User: A lysine on a helix of my target, lipoate--protein ligase from Thermoprotei, meets both an aspartate and a leucine of an antibody Fv. What should I know before comparing mutants?

Target: MLRKFVFKAKKGLIRVKVDANGTIHEIQITGDFFIYPEEALPLLEKKLIGTPYEKEEVKRAISSFVRENNVQMPFVTEEDFVRAIMGES

Starting Fv: VH: QVQLVQSGAEVKKPGASVKVSCKASGYLKIIDDIHWVRQAPGQGLEWMGYILLAFGDTNYHQNFKDRVTMTRDTSISTAYMELSRLRSDDTAVYYCARGKKDYTPYGALAPWGQGTTVTVSS VL: DIVMSQSPSSLSASVGDRVTITCKSSQSIYTLFYEKYRLAWYQQKPGKSPKLLIYWADTLDSGVPDRFSGSGSGTDFTLTISSLQPEDFATYYCQQYYNGITFGQGTKLEIK

The predicted pose of the binder on its target:
């Protein structure tokens, strides 16, 4: 099922387009935020493919990814991405 | 511009292993994935699997998952494919290829390496 | 696996001819996410590696002559060469990349 979300973070905007059917099949994350290194966002998108489309599983995947790749996101949080992907306000 | 250069031809006996290298000359991004495809003499193309360079994660076709190992060394921009317990019907040209960028690991393949001939004979 | 069936297995044609090669998938390879078919076409000359011609069923890869075009709907896809050139002698493969990767069995094109 294809879903589109816009999440307003404190200092940014996260847009998500996700096609999931029990697990994430395809995902695109865009918006107005900073993330380092430059490749982090496309790598996160690839990492999320195959993840169960459930809040705790998405949270675990993002947390692991950020830690393992030393990702820096000065103005948005891991929870902001989790909420954006899951369509929570 | 990325070019993929593969190691040279190999002749092996049944039961041996072969390890083929695929080195990128030019810029290869950590987000890229390298696929391996083989072609037996006079036959079509058979996809074997891929490796995602950033994580070293692999996805092997079911027909090869018990015998193939794909690895990479990002410090020298090189991917490897090792096929074990070789049989005569493993005689083929083995290609590496880069997946075109999109949001999934499955993609069209460009560029391709020049191919590595592996001959398995008694 | 998604099976890709090509036809014909071989054909001969003259320089200047319009050539059509077909490929059929055993199931849908359409992705709603991009509103596109995950289908590619390759050219392979003897002793050479395959060369990408077309991806997304109808998108020409960079540097490919515009006499090559792709189309498709449902599970049926075509590669068309509008005016055959001597350098177009090759074997042509379709490829799906929707779930795993599989190739058609190939179509050998000979120039008369």
């Amino acid at each position: 099922m294809l879903r589109k979300f816009v999440f307003k973070a404190k200092k940014g905007l996260i847009r998500v387009k996700v096609d999931a059917n029990g697990t994430i099949h395809e995902i695109q994350i865009t918006g107005d935020f900073f993330i380092y290194p430059e490749e982090a966002l496309p790598l996160l998108e690839k990492k999320l493919i195959g993840t169960p489309y459930e809040k705790e599983e998405v949270k675990r995947a993002i947390s692991s990814f950020v830690r393992e790749n030393n990702v820096q996101m000065p103005f948005v949080t891991e929870e902001d991405f989790v909420r954006a992907i899951m369509g929570e306000s | 511009q990325v070019q993929l250069v593969q190691s040279g031809a190999e002749v092996k006996k049944p039961g041996a292993s072969v390890k083929v290298s695929c080195k990128a000359s030019g810029y290869l991004k950590i987000i890229d994935d390298i696929h391996w495809v083989r072609q037996a003499p006079g036959q079509g193309l058979e996809w074997m699997g891929y490796i995602l360079l950033a994580f070293g994660d692999t996805n092997y076709h079911q027909n090869f998952k018990d015998r193939v190992t794909m690895t990479r060394d990002t410090s020298i921009s090189t991917a490897y494919m090792e096929l074990s317990r070789l049989r005569s019907d493993d005689t083929a040209v083995y290609y590496c290829a880069r997946g075109k960028k999109d949001y999934t690991p499955y993609g069209a393949l460009a560029p391709w390496g020049q191919g590595t001939t592996v001959t398995v004979s008694s | 696996d998604i099976v890709m069936s090509q036809s014909p297995s071989s054909l001969s044609a003259s320089v200047g001819d319009r050539v059509t090669i077909t490929c059929k998938s055993s199931q849908s390879i359409y992705t709603l996410f991009y509103e596109k078919y995950r289908l590619a076409w390759y050219q392979q000359k003897p002793g050479k590696s395959p060369k990408l011609l077309i991806y997304w069923a109808d998108t020409l890869d960079s540097g490919v002559p515009d006499r090559f075009s792709g189309s498709g709907s449902g599970t049926d896809f075509t590669l068309t060469i509008s005016s055959l050139q001597p350098e177009d002698f090759a074997t042509y493969y379709c490829q799906q990349y929707y779930n795993g990767i599989t190739f058609g069995q190939g179509t050998k094109l000979e120039i008369k």

Reply: All structures and binding outcomes here are computed predictions, not measurements. HC and LC mark the binder's heavy and light chains, each numbered sequentially.

User: Does HC Tyr27 to Arg, with HC Leu52 to His and HC Phe55 to Tyr, make a better binder?

Reply: No, a worse one is predicted. In the starting design, HC Leu52 rests against target Lys46, HC Phe55 meets target Leu43, Lys47 and Phe65, and HC Tyr27 has no steady contact. Added polarity may suit this patch poorly, but the mutant cannot be placed reliably.

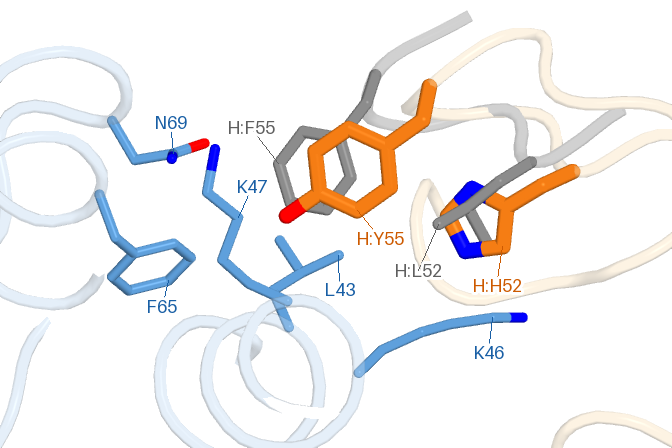
HC Phe55 to Tyr and HC Leu52 to His, old side chains gray and new orange, with target Leu43, Lys46, Lys47 and Phe65 in blue. Each close-up shows one of several predicted models, with close polar atoms joined by dashes; only those that persist from model to model count as bonds in the text.

User: Does HC Asp102 to Lys tend to improve or spoil binding?

Reply: It tends to spoil predicted binding. The aspartate only grazes target Lys46. A positive charge there might repel that lysine, though there is no dependable pose to check.

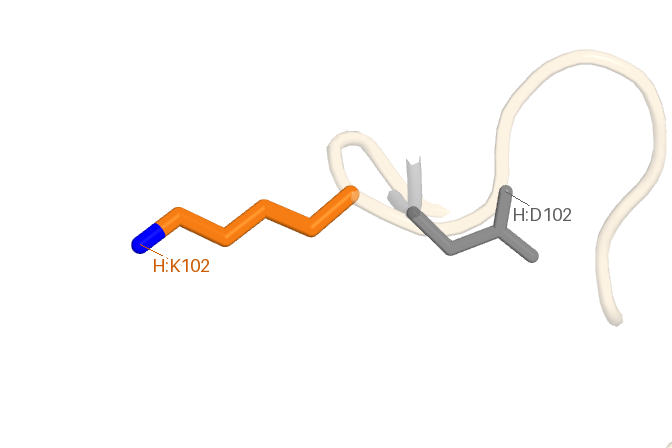
HC Asp102 to Lys, with no target residue near enough to draw.

User: Does the mutant with HC Tyr103 to His and HC Thr104 to Lys bind less well than the running best?

Reply: Yes, less well, as modelled. HC Tyr103 hydrogen-bonds to target Gln28 and leans on Glu45, while HC Thr104 touches target Glu26 and Ile49. The new contacts are uncertain, and this pair alone cannot apportion blame.

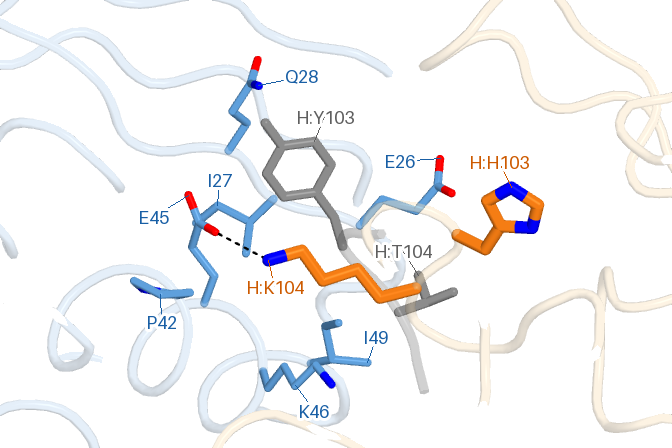
HC Tyr103 to His and HC Thr104 to Lys, with target Glu26, Gln28, Glu45 and Ile49.

User: Should HC Tyr103 to His alone be avoided?

Reply: No, it greatly boosts predicted binding and becomes the running best. Histidine keeps the hydrogen bond to target Gln28 and adds one to Glu26, so a smaller polar ring may fit better. LC Leu32 also reaches target Leu2, and LC Tyr98 gains a backbone hydrogen bond to target His25. This implicates HC Lys104 in the previous loss.

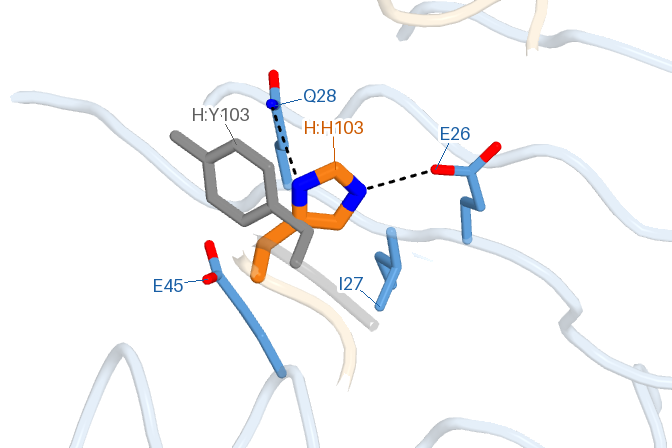
HC Tyr103 to His, with target Glu26, Gln28 and Glu45.

User: Should I prioritize HC Phe55 to Ile with LC Thr31 to Ser?

Reply: Yes, expected binding rises, and both are carried forward. Isoleucine only brushes target Leu43, Phe65 and Asn69, where the ring sat snugly, and serine keeps the hydrogen bond to target Glu26. HC Thr104 and Pro105 settle against target Ile49, while HC His103 loses its bond to target Glu26. That loop adjustment may help, but neither mutation is isolated.

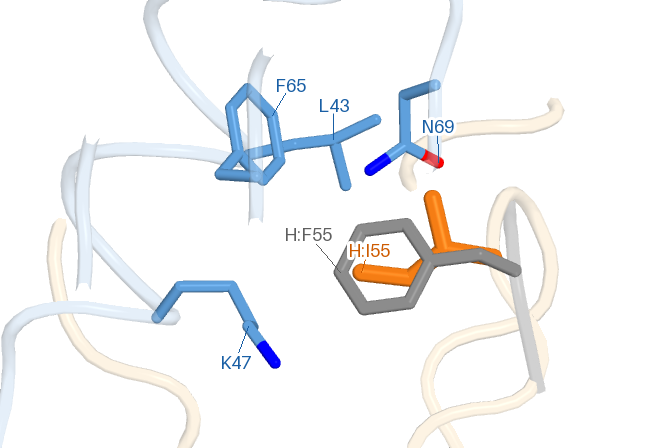
HC Phe55 to Ile, with target Leu43, Lys47, Phe65 and Asn69.

User: Is binding lost with HC Thr104 to Ser?

Reply: No, it is predicted to stay about the same, so the running best stands. Threonine's packing against target Glu26 and Ile49 gives way to glancing contact with Lys46 and Ile49, suggesting its methyl group is dispensable.

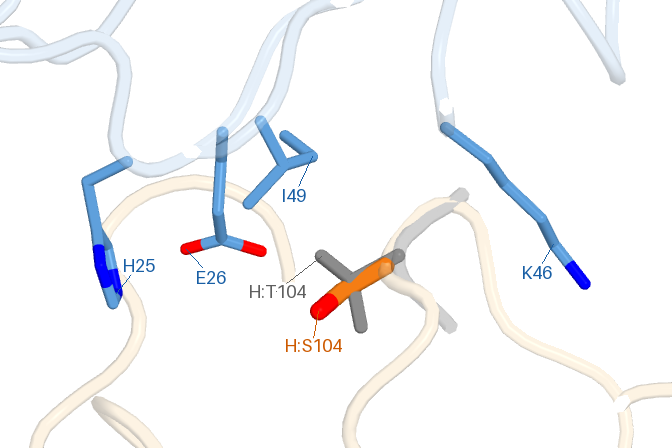
HC Thr104 to Ser, with target Glu26, Lys46 and Ile49.

User: Do LC Phe33 to Tyr and LC Tyr98 to His make a better binder?

Reply: No, a far worse one, by prediction. LC Phe33 lies across the target's strands, including Leu2, Lys17 and Glu26, and LC Tyr98 sits against target His25. An added hydroxyl might crowd the strands, or the smaller ring might cover His25 poorly, but no reliable pose settles it.

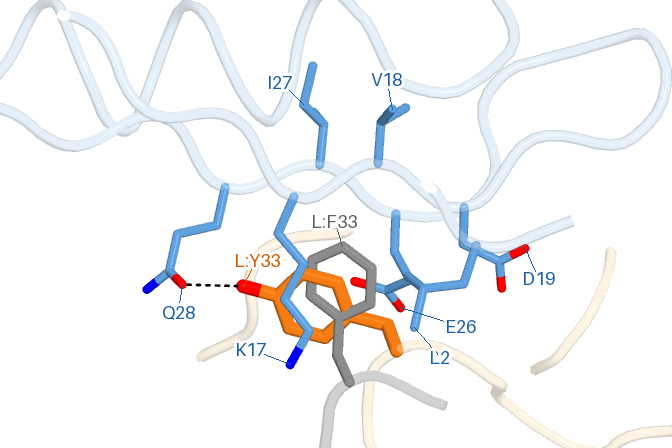
LC Phe33 to Tyr, with target Leu2, Lys17, Glu26 and Gln28.

User: Do HC Ile30 to Tyr, HC Pro105 to Glu and LC Leu32 to Asn together improve or spoil binding?

Reply: They badly spoil computed binding. HC Tyr30 still meets target Glu39. HC Glu105 keeps proline's contact with target Ile49 but not Lys46, and LC Asn32 barely reaches target Leu2, where leucine packed. Polar side chains may be poor partners for these greasy spots.

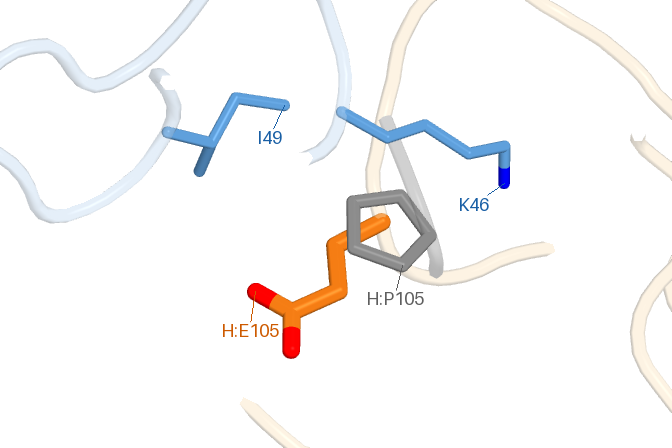
HC Pro105 to Glu, with target Lys46 and Ile49.

User: Does the HC Leu52 to Pro mutant bind less well than the running best?

Reply: Yes, far less well in the prediction. Proline gives up leucine's packing against target Lys46 and only skims Leu43, while HC Asp57 stops packing against target Lys47. Leucine probably shelters the hydrocarbon stem of Lys46, and proline may also distort the loop.

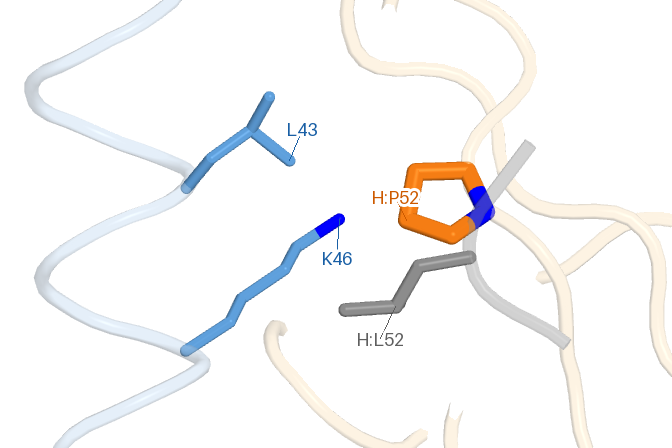
HC Leu52 to Pro, with target Leu43 and Lys46.

User: Should I avoid combining HC Asp33 to Glu, HC Asp57 to Pro and LC Tyr98 to Phe?

Reply: Yes, predicted binding drops sharply. HC Glu33 keeps the salt bridge to target Lys46, and LC Phe98 stays against target His25. However, HC Pro57 loses the salt bridge to target Lys47, and HC Ile31 its backbone hydrogen bond to target Lys46. Those losses plausibly matter, though no single mutation can be blamed.

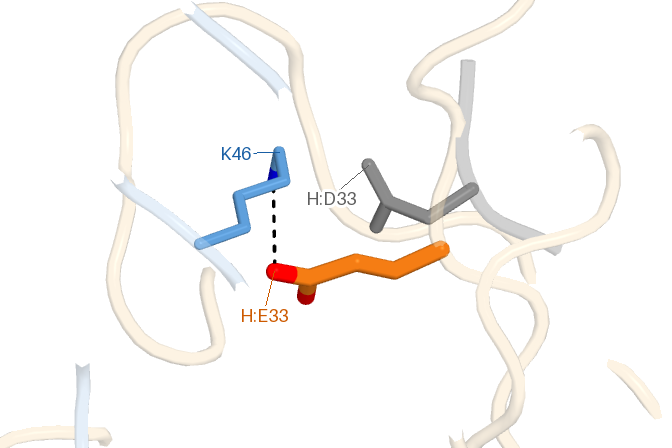
HC Asp33 to Glu, with target Lys46.

User: Should I prioritize HC His103 to Phe with LC Phe33 to Met and LC Tyr98 to Val?

Reply: No, modelled binding falls. In the running best, HC His103 hydrogen-bonds to target Glu45, which phenylalanine can only lean on. LC Met33 covers less of the strands, and LC Val98 loses target His25. Any of these could contribute.

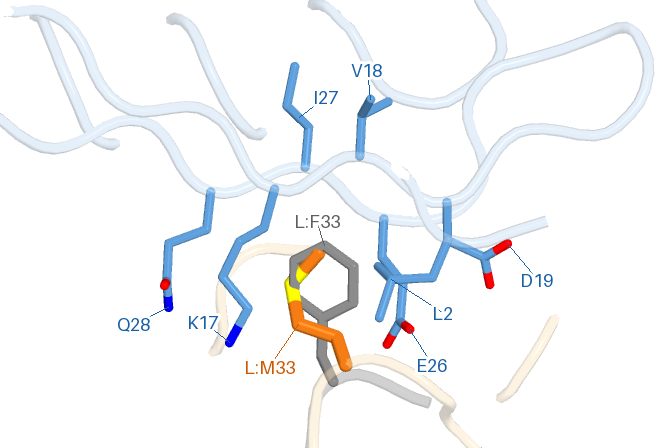
LC Phe33 to Met, with target Lys17, Glu26, Ile27 and Gln28.

User: Is binding lost with LC Tyr98 to Ser?

Reply: Yes, predicted binding declines steeply. Serine hardly reaches target His25, and LC Leu32 slips off target Leu2. As this mutation stands alone, it suggests that the large ring against His25 steadies this side of the interface.

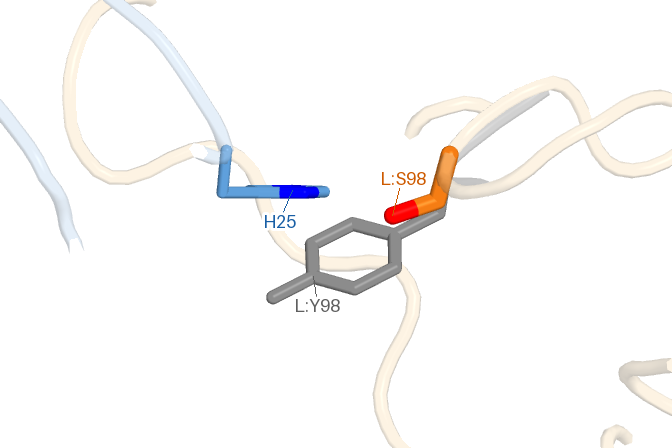
LC Tyr98 to Ser, with target His25.

User: Do HC Leu52 to Glu, LC Phe33 to His and LC Tyr98 to Ser make a better binder?

Reply: No, a much worse one is expected. Side chains lying against target Lys46, the strands and His25 all become more polar, and no trustworthy pose emerges. LC Ser98 is damaging alone, so the others' share is unclear.

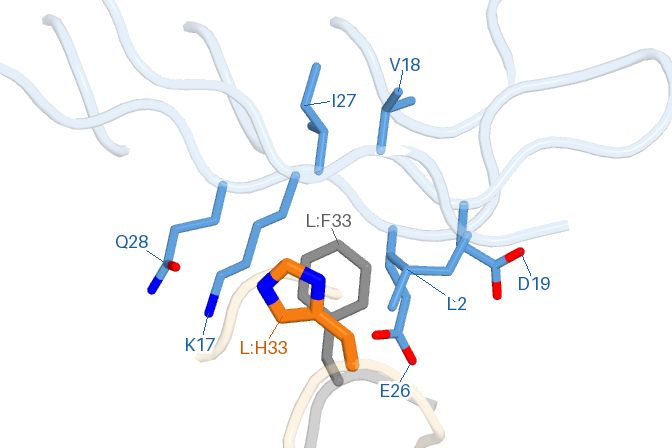
LC Phe33 to His, with target Leu2, Lys17, Asp19 and Glu26.

User: Do HC Thr104 to Arg, LC Ser31 to Tyr and LC Phe33 to Leu tend to improve or spoil binding?

Reply: They severely spoil predicted binding. All the original residues touch target Glu26, LC Ser31 through a hydrogen bond. Arginine and tyrosine may be too bulky there, echoing HC Lys104, but their placement is unresolved.

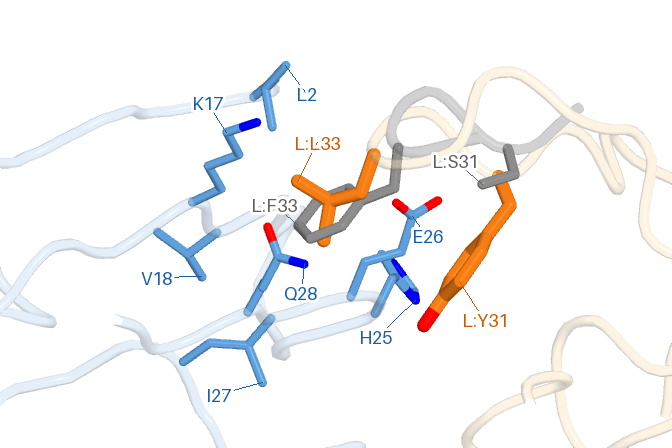
LC Phe33 to Leu and LC Ser31 to Tyr, with target Lys17, His25 and Glu26.

User: Does the mutant with HC Thr104 to Ala, HC Pro105 to Leu and LC Tyr98 to Asn bind less well than the running best?

Reply: Yes, much less well, as computed. HC Ala104 trades threonine's packing for a backbone hydrogen bond to target Lys46, and HC Leu105 retains proline's partners. LC Asn98 only grazes target His25, and LC Leu32 again leaves target Leu2. The resemblance to LC Ser98 makes the missing ring a likely contributor.

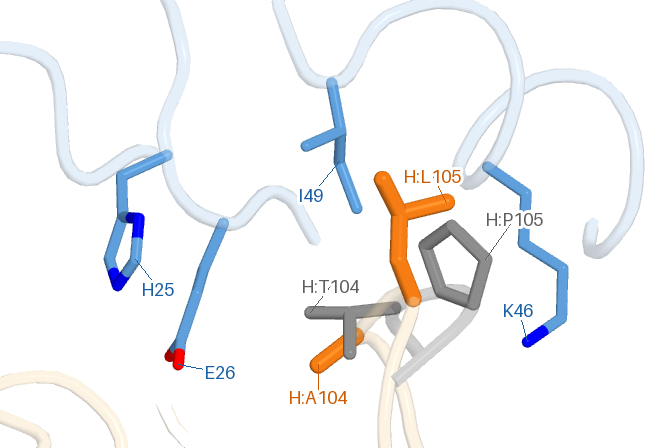
HC Thr104 to Ala and HC Pro105 to Leu, with target Glu26, Lys46 and Ile49.

User: Should I avoid combining HC Lys101 to Asp, HC Thr104 to Ser and LC Phe33 to Val?

Reply: No, this boosts predicted binding, and all are kept. HC Lys101 has no steady contact, whereas aspartate makes a backbone hydrogen bond to target Lys46 and may suit its charge. HC Ser104, neutral alone, touches the target only lightly. LC Val33 keeps just target Lys17 and Glu26, so phenylalanine's broad coverage is dispensable in this combination. The credit cannot be assigned to one mutation.

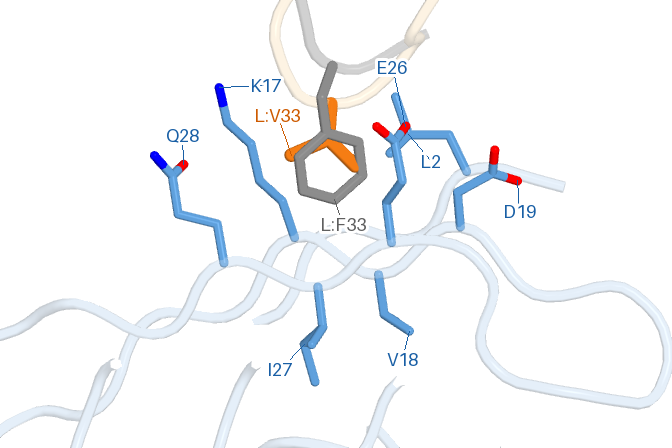
LC Phe33 to Val, with target Lys17, Glu26 and neighbouring residues.

User: Which design is best overall?

Reply: That last mutant, which is predicted to bind far better than the start. It carries HC Ile55, Asp101, His103 and Ser104, with LC Ser31 and Val33.

Final Fv: VH: QVQLVQSGAEVKKPGASVKVSCKASGYLKIIDDIHWVRQAPGQGLEWMGYILLAIGDTNYHQNFKDRVTMTRDTSISTAYMELSRLRSDDTAVYYCARGKDDHSPYGALAPWGQGTTVTVSS VL: DIVMSQSPSSLSASVGDRVTITCKSSQSIYSLVYEKYRLAWYQQKPGKSPKLLIYWADTLDSGVPDRFSGSGSGTDFTLTISSLQPEDFATYYCQQYYNGITFGQGTKLEIK

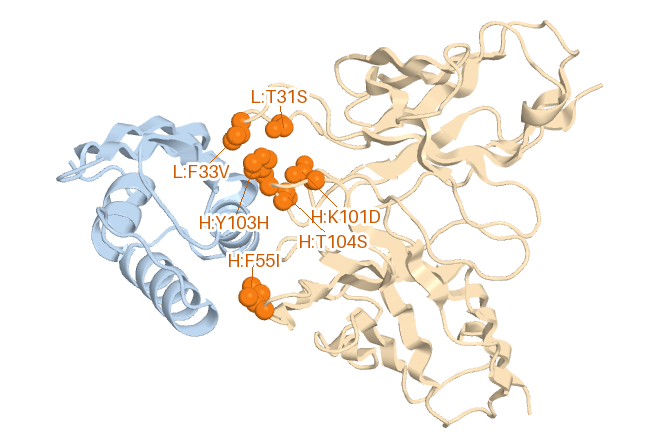
The final complex, target pale blue and binder pale orange, with side chains that differ from the start as orange spheres.

User: What does this target want from a binder?

Reply: The predictions favor acidic and aliphatic partners around its helical lysines. Target Lys46 takes a salt bridge from HC Asp33, packing from HC Leu52 and Pro105, and backbone hydrogen bonds with HC Ile31 and Asp101. Target Lys47 pairs with HC Asp57 and Ile55, while target Glu45 takes a hydrogen bond from the compact ring of HC His103.

On the strands, they favor aromatic LC Tyr98 against target His25, hydrophobic LC Leu32 against target Leu2, and polar LC Ser31 and basic LC Arg38 at target Glu26.

They disfavor small replacements for LC Tyr98, proline at HC 52, lysine at HC 102 and long basic side chains at HC 104. Losing HC Asp57 or putting polar residues on the greasy contacts also looks risky, although that evidence comes only from combined mutations.